Designing a nanobody against the ribonuclease VapC

A surface that mixes oily and charged side chains asks a binder to bury the first kind without stranding the second away from water. The site considered here, on the ribonuclease VapC from Ferroacidibacillus organovorans, is such a surface, built from helices and loops. All structures and binding effects below are predicted by computation; none was measured in a laboratory.

Target sequence: MKILLDTNVILRFILKDHDTMSPAARDLISKAASGEVQLLLDSVIIAECCFVLSGRVYAFSKSDIASVISKMITLKGIIVDDARRINDALELFSKHNVDFADAYLAAAAKIEDLFIASFDRDFSKLGVSVYGL

Starting nanobody: QVQLQESGGGLVQAGGSLRLTCALSERNDDIGVLGWFRQPPGKEREFVASLNLFFGIIHYTDSVKGRFTISRDNAENTLYLQMNSLKTEDTAVYYCAASKSLLSGRIELYDYWGQGTQVTVSS

Folding the sequences together gives this model.
Amino acid sequence: MKILLDTNVILRFILKDHDTMSPAARDLISKAASGEVQLLLDSVIIAECCFVLSGRVYAFSKSDIASVISKMITLKGIIVDDARRINDALELFSKHNVDFADAYLAAAAKIEDLFIASFDRDFSKLGVSVYGL
Amino acid sequence: QVQLQESGGGLVQAGGSLRLTCALSERNDDIGVLGWFRQPPGKEREFVASLNLFFGIIHYTDSVKGRFTISRDNAENTLYLQMNSLKTEDTAVYYCAASKSLLSGRIELYDYWGQGTQVTVSS
Repeated sequence: MKILLDTNVILRFILKDHDTMSPAARDLISKAASGEVQLLLDSVIIAECCFVLSGRVYAFSKSDIASVISKMITLKGIIVDDARRINDALELFSKHNVDFADAYLAAAAKIEDLFIASFDRDFSKLGVSVYGL
Repeated sequence: QVQLQESGGGLVQAGGSLRLTCALSERNDDIGVLGWFRQPPGKEREFVASLNLFFGIIHYTDSVKGRFTISRDNAENTLYLQMNSLKTEDTAVYYCAASKSLLSGRIELYDYWGQGTQVTVSS
């Protein structure tokens, strides 16, 4: 059985900040880790988690966020479309002043040898080719 | 509710070693991260090391990497901090802490604290 993961489930799992939802989220992730269920985790959900956890409310370090998410996607029952691109993006996110969305774009550009069209000069610092605008 | 108690502090010469122990009063499956913090004289409490119990992720602050080792004995419900090649700047009260969160490094995340053990490194 394949199940899509929502951002809030992941946040409750990571933060354990809710008396009922957090134990339920941890039970679900544990079932995925044992292979009982398959949880689909889209890159857009990862981007939202990174944004929320590193934002002003929670202000977690980007390296902590990247470490936990990188380990979470290695669990047997966690299914992502492109683990290499996600892990490369998490590394860029943790080491540079970029959000996950920009890191994900940069990772794609490196993997596929593509140009990025952007007004942001920071893309060239990420070692990617920038299309002239 | 889990209670934490540190031991193993003391006076040691620079270059020496100490092993800190943190006894947890009970097993608690709600704990996501175990950590060590320290408060140097006249400074605020700062992060030293953490062990994520779900994923096994270990973090160290830069100044202790390669010298300190965090570990756990699950059977004895005990957290350790092995401190080698001690420097005078390692002098501090060392605290054991536990967080329900799977994220580490931030003092505000830690729900349970020990009372601290003094480590003094003399030159």

Residues are numbered sequentially along each chain, not by an antibody scheme. Mutations are always in the nanobody, and VapC residues are marked as the target's. Each mutant is made from the baseline, the best design so far, and compared with it.

(1) I57T+S101L+L102M+L103K. In CDR2, I57 lies against target S67, V68 and K71. In CDR3, S101 and L102 hydrogen-bond to the backbone of target I14, and L103 sits among target I14, L53, F60, D64 and V68. The mutant ranks far lower, and no reliable complex is predicted. A lysine charge in largely oily surroundings is a plausible cause, though the mutations cannot be separated.

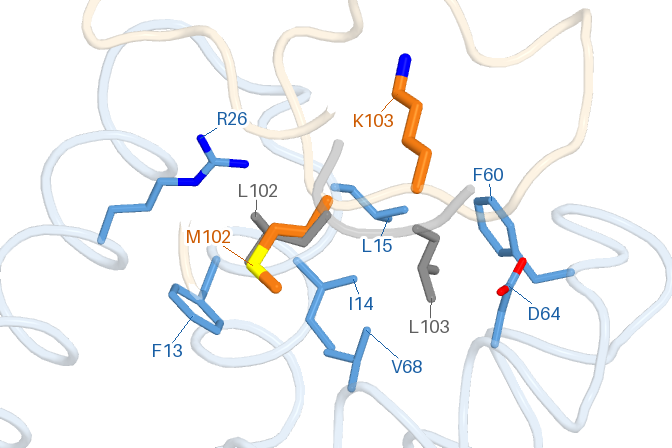
L103K and L102M laid onto the baseline pose near target I14, F60 and V68, with old side chains gray, new ones orange and target residues blue. Throughout, dashed lines are the polar contacts of just the one model drawn; a bond that most other predictions lack is treated as absent in the text.

(2) F55E+I57V+L102I+L103G. F55, in CDR2, covers target F13, V68, K71, M72 and L75, while L102 touches target F13, I14 and R26; I57 and L103 are as above. This mutant comes out far behind in the prediction, without a dependable binding mode. Glutamate and glycine probably strip away too much nonpolar contact.

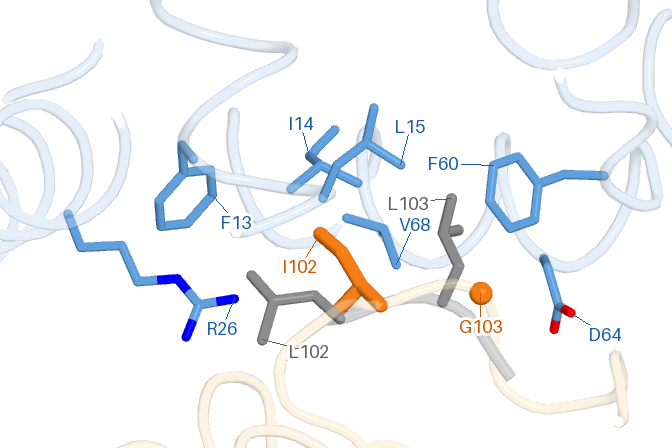
L102I and L103G laid onto the baseline pose near target F13, I14 and F60.

(3) F55R+R106P. Besides replacing the F55 ring, this alters CDR3's R106, which hydrogen-bonds to the backbone of target Y58 and A59. The pair is predicted to be very harmful, leaving the nanobody's placement uncertain. Arginine may suit the oily patch beside target K71 poorly, and proline cannot donate hydrogen bonds.

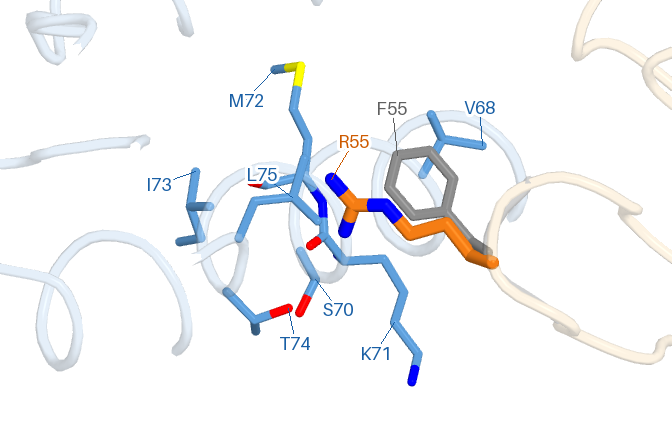
F55R laid onto the baseline pose near target V68, K71, M72 and L75.

(4) I57M+H59L. I57 rests on a target helix, and H59, also in CDR2, only grazes target D64 and S67. Predicted affinity is lower. M57 keeps the isoleucine's partners, L59 makes no lasting contact, and R106 loses its bond to target Y58. These small changes do not clearly explain the decline.

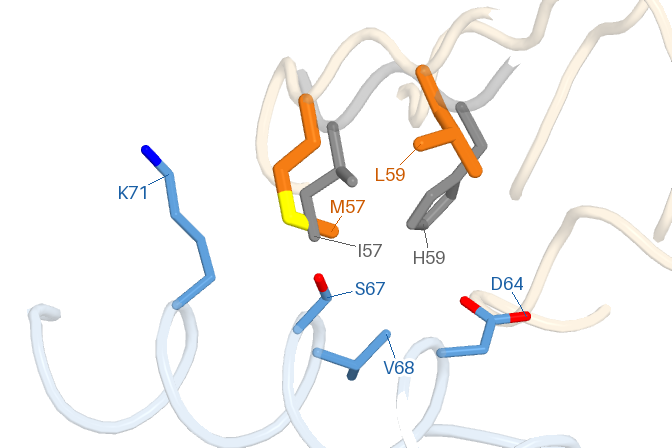
I57M and H59L beside target D64, S67, V68 and K71.

(5) F55L+L109G. F55 spans the patch from target F13 to L75, and L109, in CDR3, leans on target F60. The mutant ranks lower. L55 reaches only target V68 and K71, G109 has no stable partner, and the bond from R106 to target Y58 disappears. Smaller side chains seem to leave nonpolar surface uncovered.

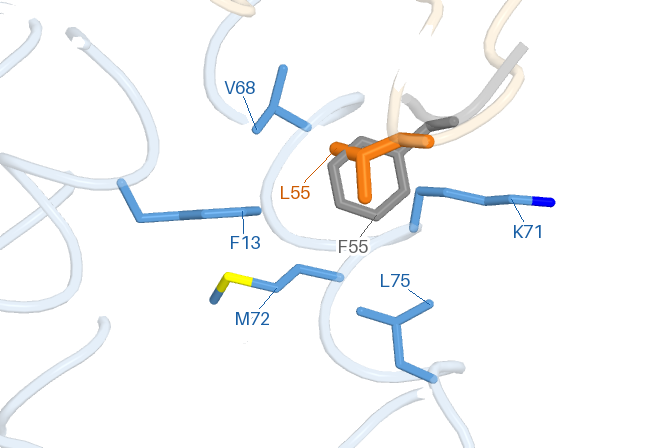
F55L beside target F13, V68, K71, M72 and L75.

(6) F54E+G56D+S101F+L102H. In CDR2, F54 touches target F13 and G56 has no regular partner; S101 and L102 hold target I14. Predicted affinity is far lower, and no trustworthy pose emerges. New acids near an oily patch could be responsible, as could bulky rings against the target backbone.

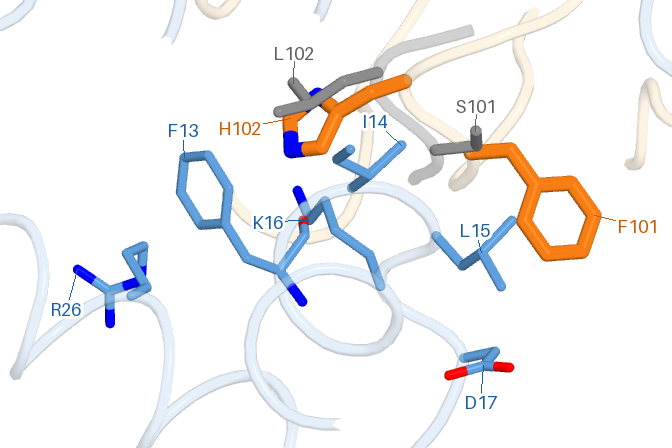
L102H and S101F near target F13, I14, L15 and R26.

(7) S101G+L103K. S101 bonds to target I14 and touches target L15, while L103 fills the neighboring hydrophobic pocket. The prediction puts this mutant far behind and cannot place it with confidence. It shares L103K with mutant 1, which strengthens the suspicion about a buried charge, although glycine also removes the serine hydroxyl.

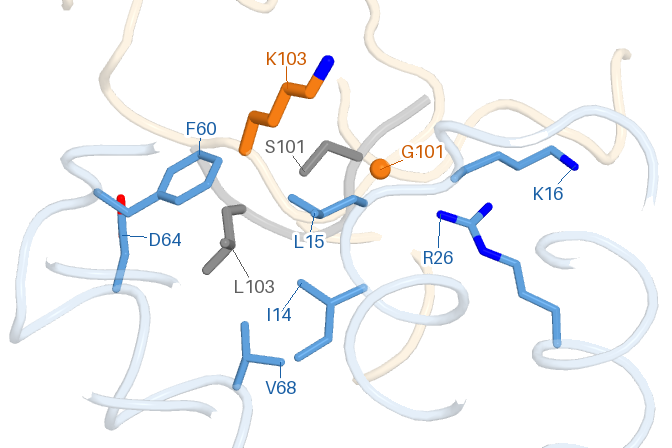
L103K and S101G laid onto the baseline pose near target I14, L15, F60 and V68.

(8) S101N+L102N. Both original residues bond to the backbone of target I14, and the leucine also packs against target F13. The mutant ranks far lower, with no convincing complex. Asparagine resembles leucine in size but is polar, so lost hydrophobic packing at 102 is one likely explanation.

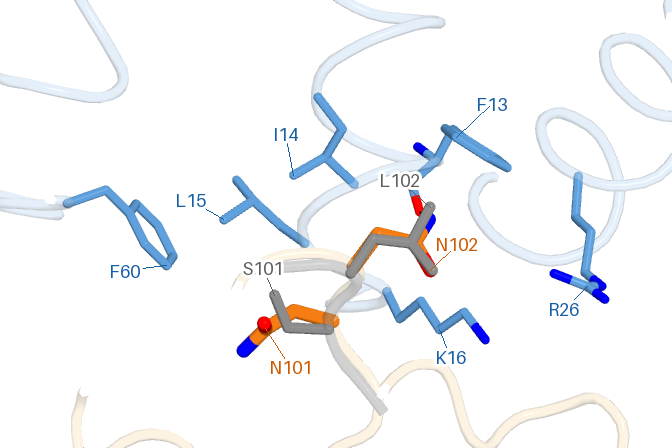
L102N and S101N near target F13, I14 and L15.

(9) I57Y+G105Y. I57 contacts target S67, V68 and K71, and G105, in CDR3, merely brushes target D64. The pair is predicted to be harmless, leaving the ranking about level and the baseline in place. Y57 keeps the same partners and Y105 packs and bonds with target D64, but L103 loses target V68. Gain and loss may cancel.

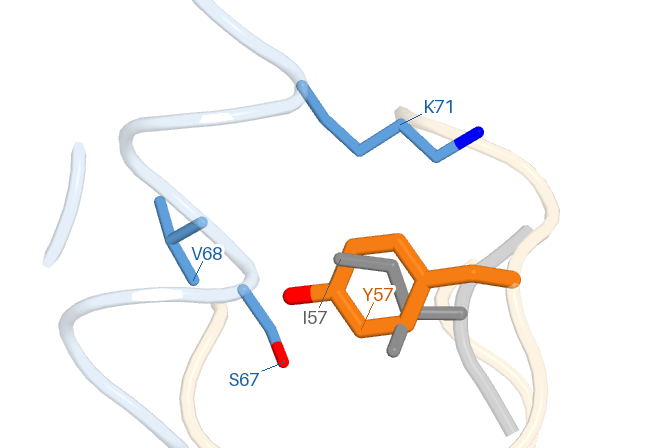
I57Y beside target S67, V68 and K71.

(10) S101T+L109R. S101 engages target I14 and L15, and L109 touches target F60. This mutant comes out ahead in the prediction and becomes the baseline. T101 gives up the bond to target I14 but packs against target L15 and F60. R109 lies along target Y58 and F60 and bonds to the backbone of target V57 and Y58. Arginine plausibly suits this loop because its stem can cover rings while its tip reaches carbonyls, though either mutation could supply the gain.

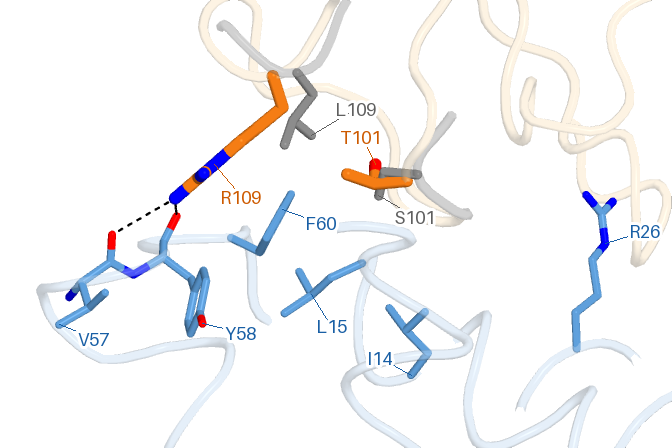
S101T and L109R beside target L15, V57, Y58 and F60.

(11) D29Y+G32P. In CDR1, the backbone of D29 bonds to target R26, while G32 makes no persistent contact. Predicted affinity is much lower. Neither new residue holds the target, and R106 leaves target F60, although D30 gains a backbone bond to target K16. Proline may distort the loop, or losing an acid near basic residues may be costly.

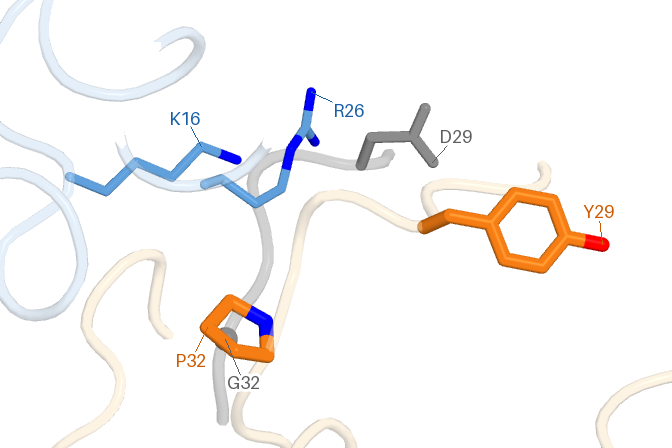
D29Y and G32P with target K16 and R26.

(12) S104W+G105R. In CDR3, S104 hydrogen-bonds to target D64, which G105 scarcely reaches. The mutant ranks far lower. Both new residues bond to target D64, R105 through a salt bridge, but I57 loses target V68 and R106 loses target A59. The added bulk perhaps displaces its neighbors; since tyrosine was tolerated at 105 in mutant 9, size at that position alone is an unlikely cause.

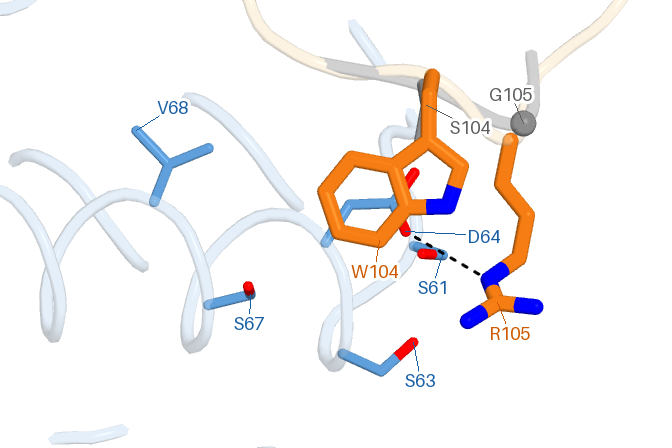
S104W and G105R near target S61, D64 and S67.

(13) T101S+R109F. T101 touches target L15 and F60, and R109 packs and bonds along the target loop from V57 to F60. The prediction is essentially unchanged, and the baseline stays. S101 keeps only target L15, F109 covers target Y58 and F60 without hydrogen bonds, and H59 gains a bond to target D64. This mutant differs from the start only at 109 yet matches the improved baseline, suggesting that covering both rings is what counts there.

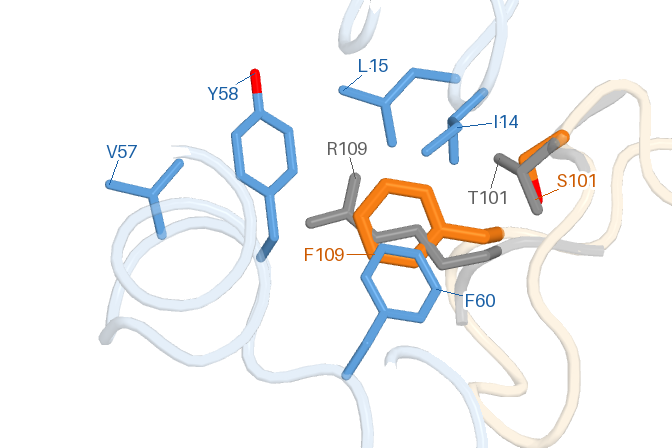
T101S and R109F beside target L15, Y58 and F60.

(14) D30L+L103F. In this baseline D30, in CDR1, lightly touches target K16 and R26, and L103 is enclosed by target I14, L53, F60, D64, I65 and V68. The mutations are predicted to be very harmful. F103 keeps the same neighbors and L30 packs on target K16, but R106 slips off target A59 and F60. The ring may overfill the pocket, or the acid at 30 may be missed.

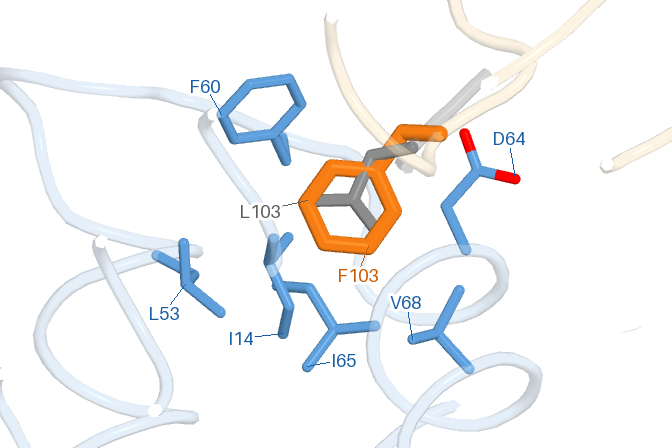
L103F among target I14, L53, F60, D64, I65 and V68.

(15) S99T+T101I. S99, in CDR3, has no consistent target contact, and T101 lies against target L15 and F60. The mutant ranks higher and is the new baseline. T99 still stays clear of the target and I101 keeps the same partners; H59 gains a bond to target D64, while R106 loses target A59 and F60. Isoleucine may cover the oily surface better, but the contacts give no clear explanation.

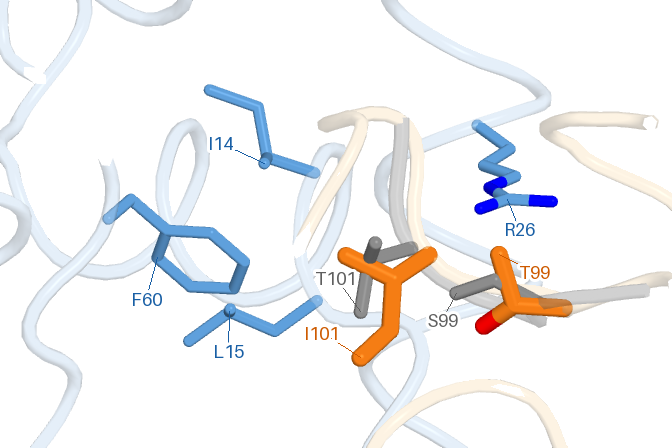
T101I and S99T near target I14, L15 and F60.

(16) G32N+K100R+I101T+G105S. G32 has no steady partner, CDR3's K100 touches target K16 and bonds through its backbone to target R26, I101 meets target L15 and F60, and G105 skims target F60. Predicted affinity is higher, and all four mutations are carried forward. N32 bonds to target R26, and S105 to target D64 and the backbone of target S61. S104 regains a bond to target D64, while H59 loses its own. R100 keeps only target K16, and T101 only target L15. Small polar groups satisfying the charged rim are a reasonable explanation, but no mutation is isolated.

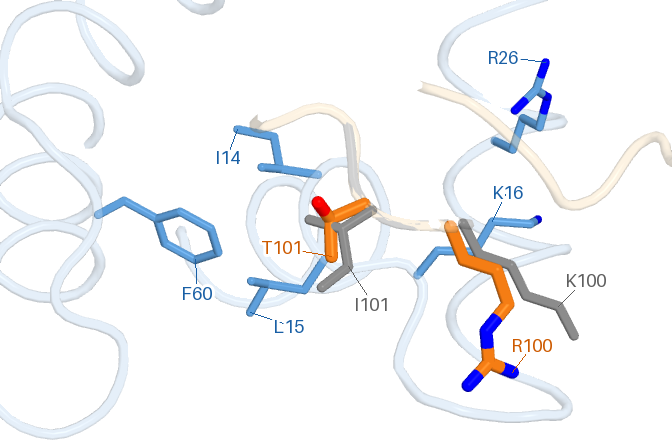
I101T and K100R near target L15, K16, R26 and F60.

(17) D30L+F55S. D30 now forms a salt bridge with target K16, and F55 still covers its oily patch. The mutant falls far behind in the prediction. L30 hardly meets target R26, S55 touches only target S67, and N32 loses its bond to target R26. F54 shifts onto target V68, K71 and M72, apparently too little to compensate for the missing ring and salt bridge.

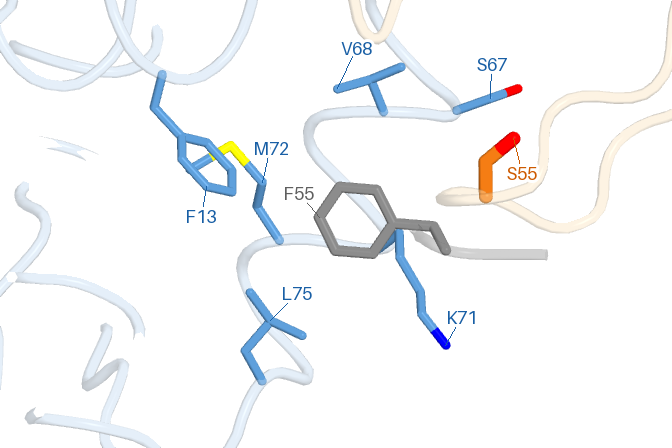
F55S with target F13, S67, V68, K71, M72 and L75.

(18) R100Y+L103V. R100 rests against target K16, and L103 occupies the hydrophobic pocket. This mutant ranks far lower and yields no reliable pose. Valine may be too short to fill the pocket, though the tyrosine could also contribute.

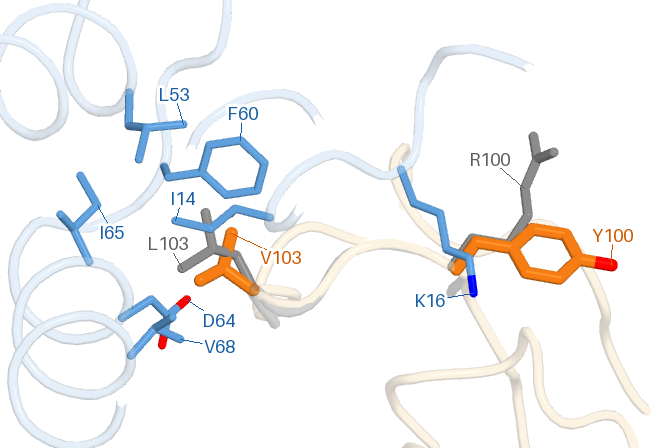
L103V and R100Y near target I14, K16, L53 and F60.

The best design overall is mutant 16, which carries G32N+S99T+K100R+S101T+G105S+L109R relative to the start. It ranks far higher than the starting nanobody, and its interface is predicted with confidence.

Final nanobody: QVQLQESGGGLVQAGGSLRLTCALSERNDDINVLGWFRQPPGKEREFVASLNLFFGIIHYTDSVKGRFTISRDNAENTLYLQMNSLKTEDTAVYYCAATRTLLSSRIERYDYWGQGTQVTVSS

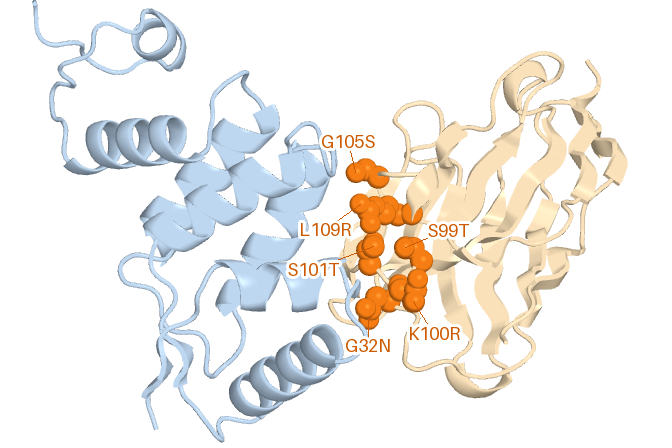
The final complex, with the target pale blue, the nanobody pale orange and side chains that differ from the start as orange spheres.

For this target, the predictions favor a hydrophobic center: nanobody F55 over target F13, V68, M72 and L75, L102 against target F13 and I14, and L103 in the pocket lined by target I14, L53, F60, I65 and V68. Every mutant altering one of these ranks lower, although each also carries other changes.

Around that center, they favor threonine or isoleucine at 101 beside target L15, and arginine or phenylalanine at 109 across target Y58 and F60. At the rim, the preferred design pairs D30 with target K16, N32 with target R26, and serines at 104 and 105 with target D64. The changes to avoid, on these predictions, are charged, polar or differently sized residues in the center, loss of the CDR1 acids, and bulky residues at 104 and 105 together.